The target is a phasin family protein.

Target sequence: MTQNPFTAVFDAQRTALEQSQSFAHEALEAQQTSISAIADVVETSGSLAESNAELTKGAIHAYFDALEASMPEEAAEFDDLRELVDEGFDSATEAQSQSLEAVLEALEESELAYEEFAANYSEVVDSSFDAALEAHKQVEENVEAVAEDVETAADEFDASA

Starting binder sequence: PSEKEKIRRIVLIIAITFWKIGNIILFALIIEEDFDSPEIKETARETAKELIEETIEDAIEEIENL

Predicted structure:
Amino acid sequence: MTQNPFTAVFDAQRTALEQSQSFAHEALEAQQTSISAIADVVETSGSLAESNAELTKGAIHAYFDALEASMPEEAAEFDDLRELVDEGFDSATEAQSQSLEAVLEALEESELAYEEFAANYSEVVDSSFDAALEAHKQVEENVEAVAEDVETAADEFDASA
Amino acid sequence: PSEKEKIRRIVLIIAITFWKIGNIILFALIIEEDFDSPEIKETARETAKELIEETIEDAIEEIENL
């Protein structure tokens, strides 16, 4: 039995529509993943900056300890400098932490807004492709019915000959 | 402001500048580890160089205005 050439064309068209629908869903998911990756980089960068602040303070304290050992009569001045550095870094890291929280909250709000948009857009995409696939099926059925009527008429003509 | 106060401000400016430079380098390293694109890596390196230069220039200007 040979395959109807109209059937093969309709099957190829249906496959292309379904692949297009699948691609649209993959694109929406890729965008969601990108937003999450940016938030992860921001959070990691903030955590490392906090650790770097502790390391930098420690190095500065060690430098002041070495200088104080060479100038013991200046011990009160080095105590003042250690306190200055500690207070300066505490203020700077708190300001950075507040800025980081604001950025992460904005990214979370953007992620939630995108999720709502993607869900709504996905519903429209699915409804549009479902409608297109149903219309395509109806056209295929109509074409097959016409082809059968033509074949039947031709057979009846030949048999009455 | 007294000379002692200027020295204290210079110490703080230098300390925070080293911290900022360290953070810029760490950020660039995170980008280079997390992304495989040569274009993103080159952009991260160029951005880090510009930020370090700007950070040093800002520190020098702050010290000069004391």

All structures and binding outcomes here are computed predictions, with no experimental measurement behind them.

Is a gain, a loss or no change predicted from D34→K in the binder? A gain. Near the end of the binder's first helix, D34 only grazes target V41. Lysine lies against target A37 and V41 and forms a salt bridge with target D40. The benefit probably comes from putting a positive charge beside that acid, on a chain long enough to cover the nonpolar neighbors. This variant becomes the template, the best design so far, on which replacements are made.

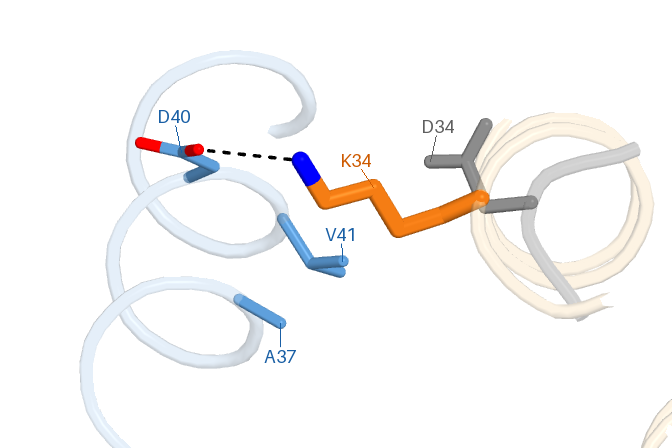
D34→K beside target A37, D40 and V41, with the old side chain in gray, the new one in orange and target residues in blue. Here and below, any dashes link polar atoms that lie close in one sampled model; the description keeps to bonds found in a majority of the models.

Is the effect of I16→L on predicted affinity enhancing, neutral or detrimental? Enhancing. Both side chains rest on target F89 from the middle of the first helix. Elsewhere, binder L26 picks up target L48, while binder L12 leaves target L84. Leucine suits a helix better than the beta-branched isoleucine and may let it settle differently, although the contact at position 16 does not itself explain the gain. L16 joins K34 in the template.

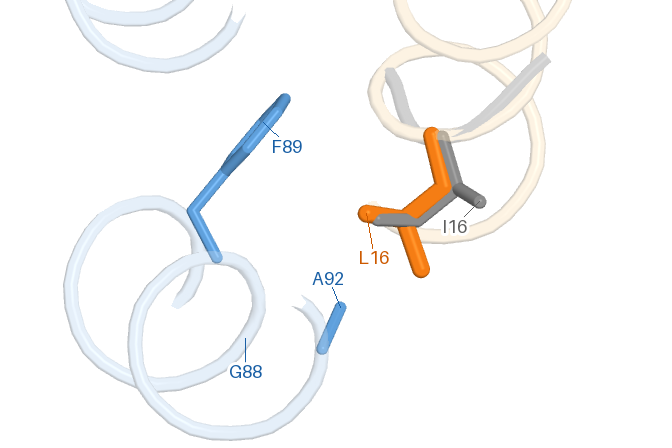
I16→L with target G88, F89 and A92.

After L26→Y, is the binder expected to attach better than before? No, it is expected to attach less well. In the first helix, L26 touches both L48 and N52 of the target, whereas tyrosine keeps only N52. The large ring seems to fit less well against target L48 than a compact aliphatic side chain does. The template keeps L26.

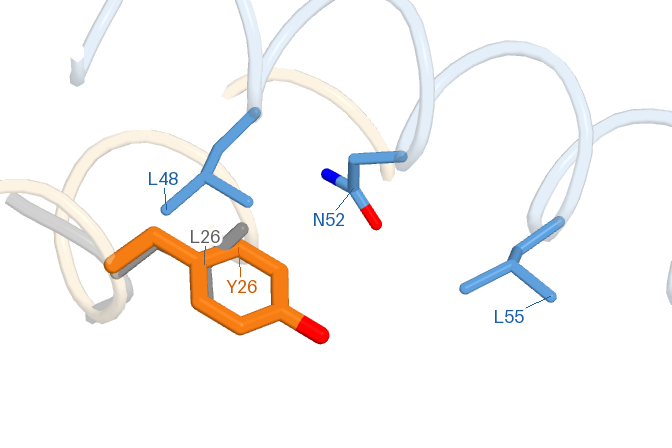
L26→Y with target L48, N52 and L55.

Does N23→I bring a predicted gain, a loss or no change? A large loss. N23, in the first helix, sits against target A49 and hydrogen-bonds to target N52. With isoleucine, the binder cannot be placed reliably on the target, so there are no new contacts to compare. Isoleucine has no side-chain donor or acceptor, which suggests that the polar pairing matters. N23 stays.

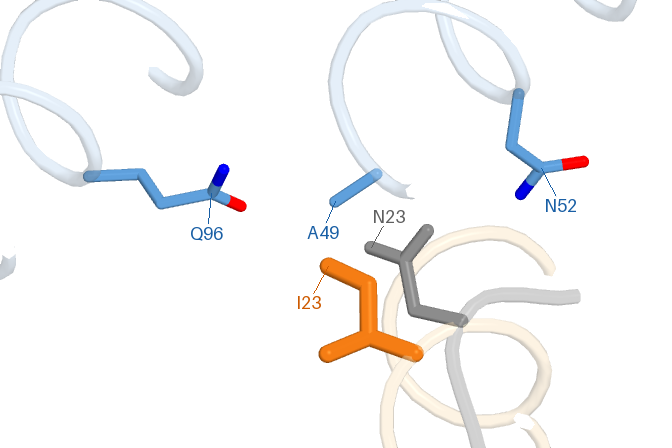
N23→I with target A49, N52 and Q96.

How would you classify R8→S for modelled affinity: enhancing, neutral or detrimental? Strongly detrimental. Early in the first helix, R8 leans on target L84, and the serine variant has no trustworthy binding arrangement. Serine gives up both the long side chain and a positive charge near target D80, and either could matter. The template retains R8.

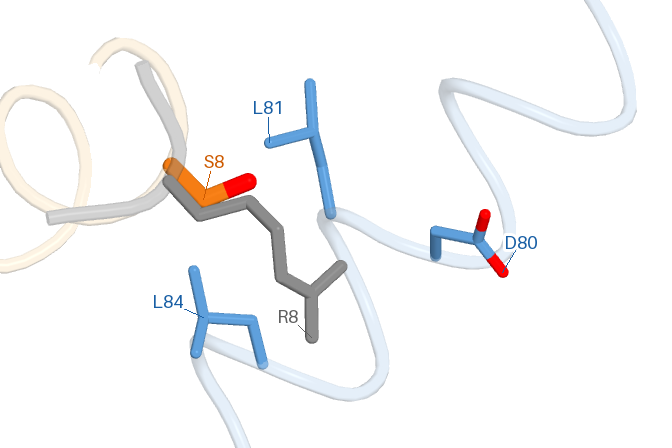
R8→S with target D80, L81 and L84.

Could you say whether R8→L makes the binder attach better in the prediction? No, predicted attachment is far poorer. Leucine might look like a natural partner for target L84, which R8 contacts, yet the modelled placement of this variant is uncertain. Hydrophobic character alone apparently cannot stand in for arginine, and the replacement is dropped.

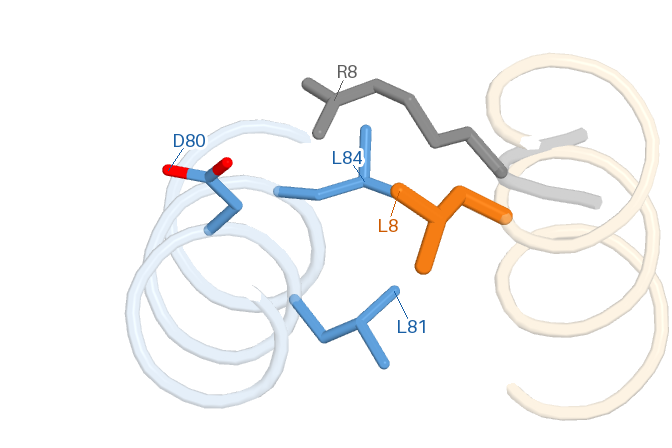
R8→L, with the variant laid onto the earlier design's pose, beside target D80, L81 and L84.

Gain, loss or no change in computed binding from F27→T? Essentially no change. F27, in the first helix, covers target V41. Threonine instead hydrogen-bonds to target S45, and binder L26 loses touch with target L48. The new polar contact may offset the lost packing, or this position may simply contribute little. The template keeps F27.

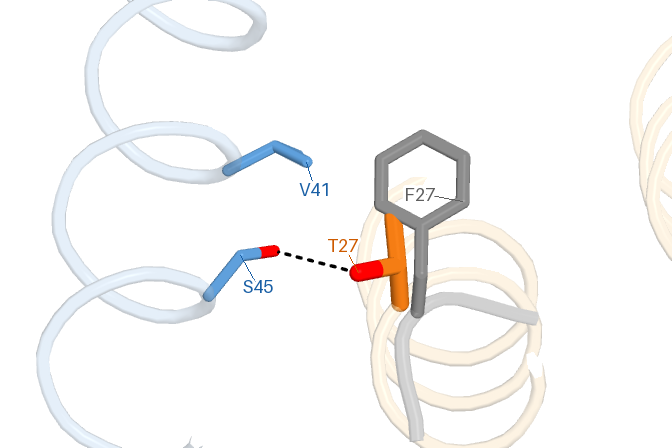
F27→T with target V41 and S45.

Is R8→Q enhancing, neutral or detrimental for predicted affinity? Detrimental, by a wide margin. Glutamine preserves arginine's contact with target L84, and binder L12 now reaches that residue too, while binder L26 parts from target L48. Touching L84 is evidently not enough, which points to arginine's charge or reach as the missing feature. R8 remains.

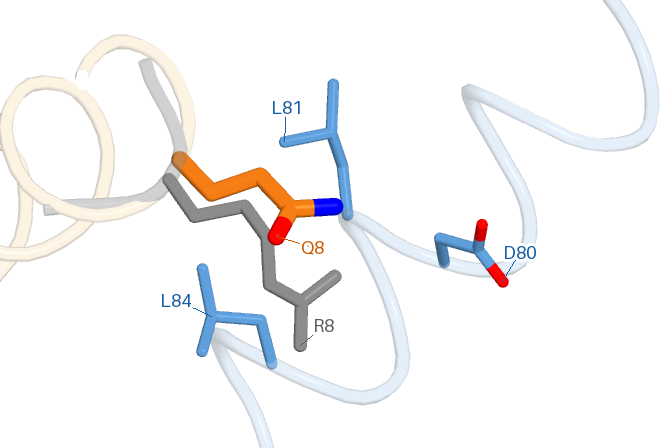
R8→Q with target D80, L81 and L84.

With F35→M, is the binder predicted to hold the target better? No, it is predicted to hold much less well. F35 lies in the loop after the first helix and only brushes target V41. Methionine settles against target I38, and the packing of binder K34 shifts from target A37 to D40. These modest changes do not readily explain so large a loss, though the ring may help position the end of the helix. F35 is retained.

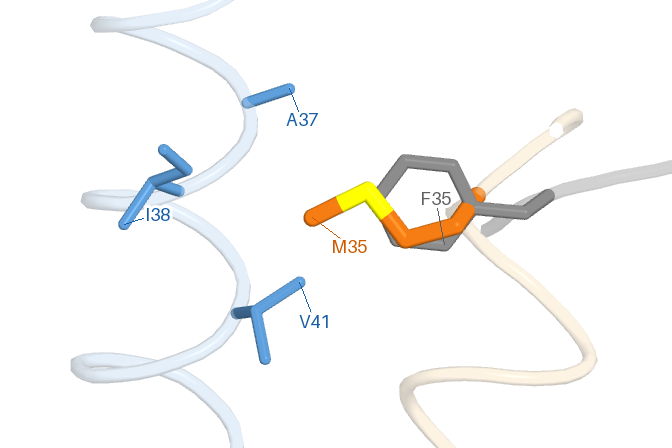
F35→M with target A37, I38 and V41.

Does the prediction show a gain, a loss or no change for V11→M? A large loss. V11, in the first helix, meets target L81, and methionine reaches target F64 as well. Binder L12 also gains target G88. Farther along, however, binder W19 loses its backbone hydrogen bond to target N52, and binder L26 loses both target L48 and N52. The longer side chain plausibly shifts the helix, adding local contacts at the cost of distant ones. V11 stays.

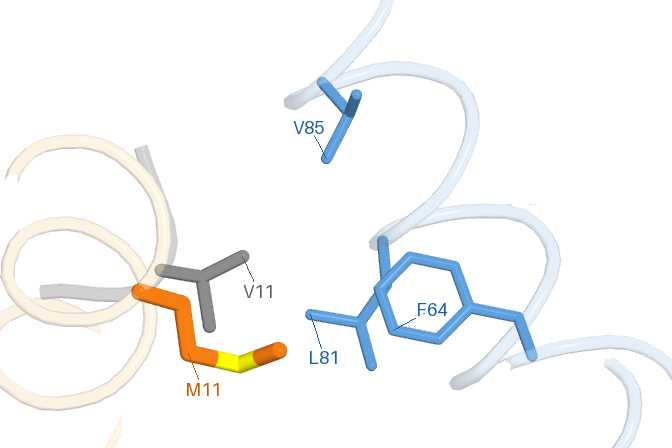
V11→M with target F64, L81 and V85.

Would you class R8→E as enhancing, neutral or detrimental for computed affinity? Strongly detrimental. Where arginine rests on target L84, the glutamate variant yields no dependable model of the complex. Reversing the charge would put an acid near target E77 and D80, so repulsion may add to the cost of removing arginine. The template is unchanged.

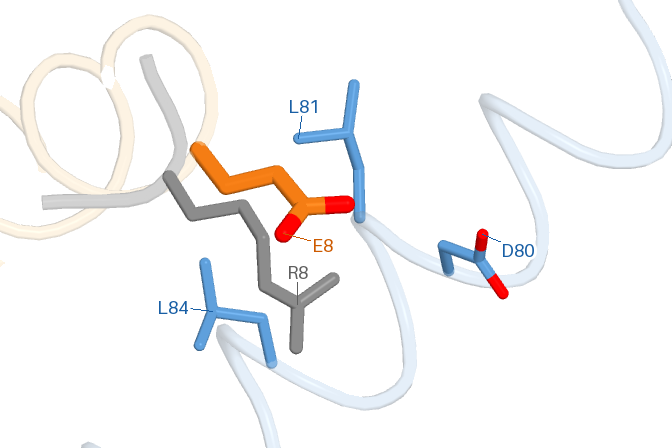
R8→E with target D80, L81 and L84.

After L26→H, does the modelled binder attach better? No, it attaches less well in the model. Histidine keeps leucine's contact with target L48 and trades packing against target N52 for a hydrogen bond to it. Meanwhile, the backbone hydrogen bond from binder W19 to that same N52 disappears. As with tyrosine, a polar ring seems a poorer fit than leucine, so L26 remains.

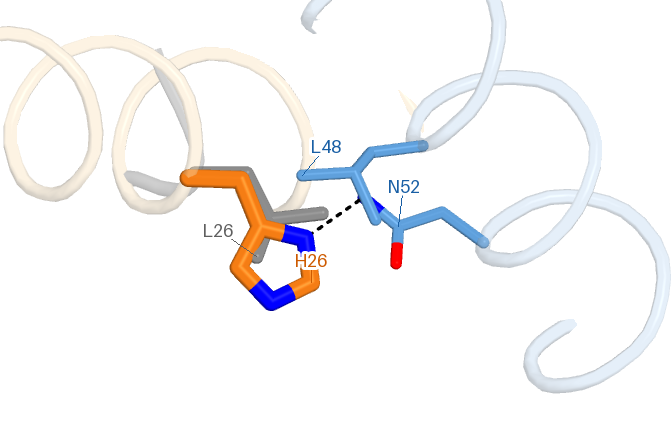
L26→H with target L48 and N52.

Gain, loss or no change in predicted binding from I30→V? A gain. Late in the first helix, I30 contacts target V41, T44, S45 and L48. Valine, one carbon smaller, touches only V41 and T44. The lost contacts do not explain the improvement, but isoleucine may be a little crowded here, with valine letting the helices sit together more comfortably. V30 enters the template alongside L16 and K34.

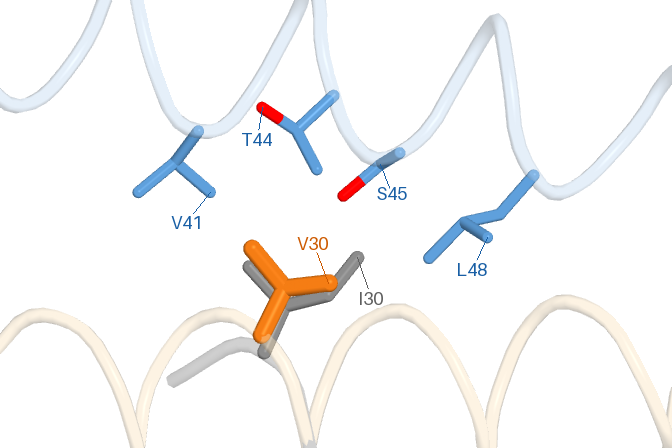
I30→V with target V41, T44, S45 and L48.

Is the expected effect of F27→A on affinity enhancing, neutral or detrimental? Neutral. The ring's contact with target V41 goes, and alanine makes only glancing contact with target S45. Together with the threonine variant, this suggests that the ring is dispensable, perhaps because binder V30 and K34 also cover V41. With no clear advantage to alanine, the template keeps F27.

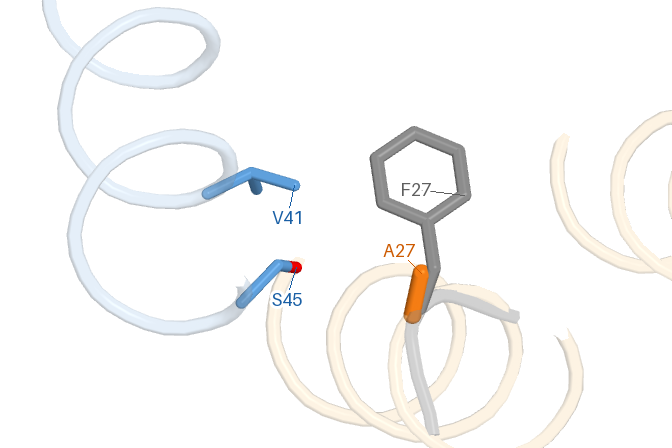
F27→A with target V41 and S45.

Could you say whether R8→P improves predicted attachment? No, it makes it much worse. Proline touches target L81 in place of L84, which binder L12 now contacts, and the salt bridge between binder K4 and target E77 is lost. Besides removing arginine's charge, proline lacks the backbone NH used in helical hydrogen bonding and may distort the start of the helix. R8 is kept.

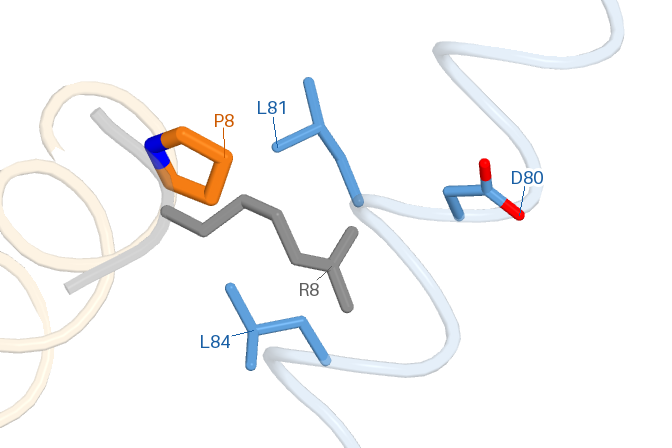
R8→P with target D80, L81 and L84.

On the template that now carries V30, does L26→H give a predicted gain, a loss or no change? A large loss. Histidine again touches target L48 and hydrogen-bonds to target N52 instead of packing against it, and binder W19 again loses its backbone hydrogen bond to N52. The repeated pattern suggests that a new hydrogen bond can be a poor trade when it disturbs an existing one. The template keeps L26.

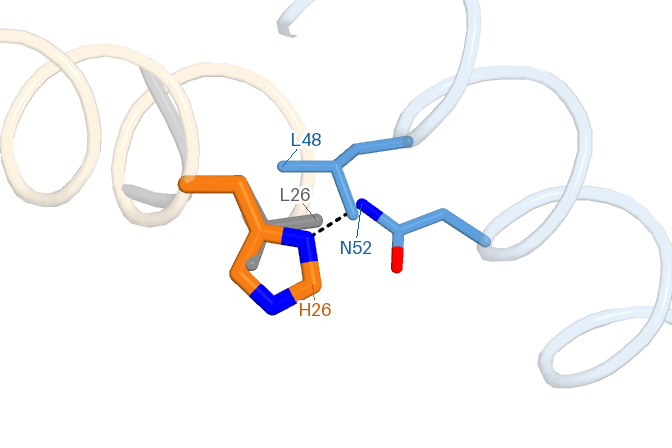
L26→H in the V30 template, with target L48 and N52.

For modelled affinity, is L16→F enhancing, neutral or detrimental? Neutral. Leucine contacts only target F89, while phenylalanine spreads over target G88, F89 and A92. Binder L12 also gains target L84, and binder F27 gains target S45. There appears to be room for a ring here, but the broader contact brings no clear predicted benefit, so L16 stays.

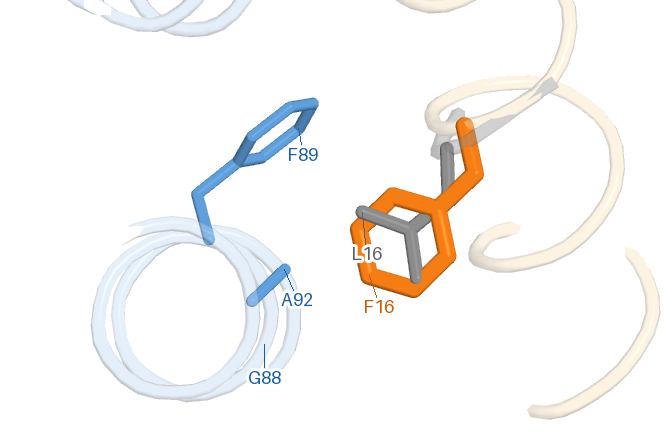
L16→F with target G88, F89 and A92.

Is the binder expected to attach better after R8→Y? No, its predicted attachment is far weaker. Arginine contacts only target L84, whereas tyrosine lies against target D80, L81 and L84 and hydrogen-bonds to target E77 and D80. Binder L12 gains target L84 too. These richer contacts do not explain the result. Every replacement tried here removes a positive charge near an acidic patch, so electrostatic attraction is a reasonable inference, even though R8 shows no salt bridge. R8 stays in the template.

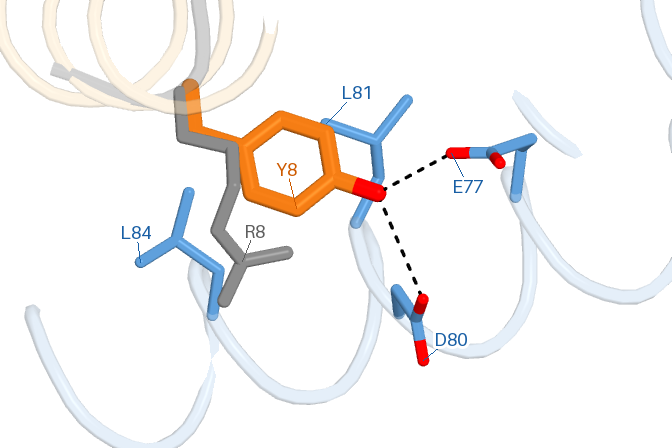
R8→Y with target E77, D80, L81 and L84.

Is a gain, a loss or no change computed for A15→L? A large loss. A15, in the first helix, tucks its methyl group against target F89, and with leucine no convincing bound arrangement emerges. The space is probably too tight for a larger side chain, which would push the helix away from the target. A15 is retained.

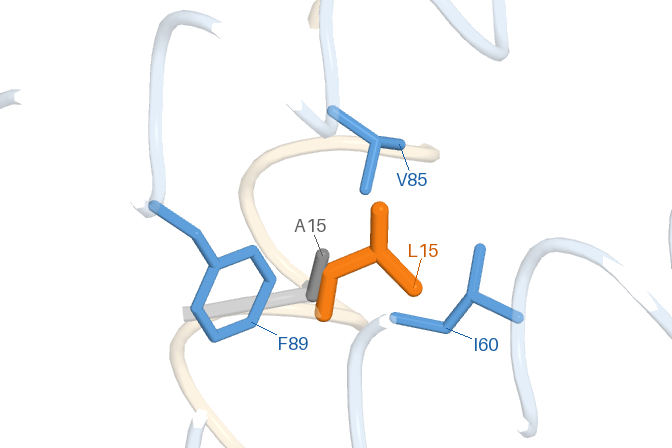
A15→L with target I60, V85 and F89.

The best design overall carries I16→L/I30→V/D34→K. It is predicted to bind far better than the starting binder, and its interface is modelled with confidence.

Final binder sequence: PSEKEKIRRIVLIIALTFWKIGNIILFALVIEEKFDSPEIKETARETAKELIEETIEDAIEEIENL

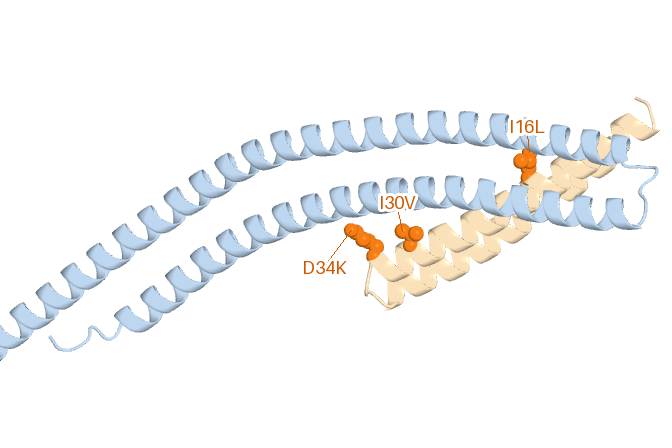
The whole final complex, with the target in pale blue, the binder in pale orange and the side chains that differ from the start as orange spheres.

Against this target, the predictions favor a long binder helix with a mostly nonpolar face and positive charges toward both ends. At one end, binder K4 pairs with target E77, and position 8 favors arginine against target L84, with serine, leucine, glutamine, glutamate, proline and tyrosine all faring far worse. At the other, lysine at binder position 34 pairs with target D40, and the adjoining loop favors phenylalanine over methionine at position 35.

In the center, binder W19 spans target A49, N52, A53, F89, A92, T93 and Q96, although no variant tests its replacement. The predictions favor preserving the arrangement around target N52, with hydrogen bonds from binder W19 and N23 and a leucine at position 26 that also reaches target L48. Side chains along the rest of the binder's face do best when modest in size: valine at 11, alanine at 15 and valine at 30. Position 16 prefers leucine to isoleucine beside target F89 and accepts phenylalanine, while position 27 tolerates smaller residues.

The changes to avoid, by these predictions, are extra bulk at binder positions 11 and 15, a polar ring at 26, and giving up R8 or N23. Added contacts alone are a poor guide, since a replacement can touch more of the target and still lower predicted affinity.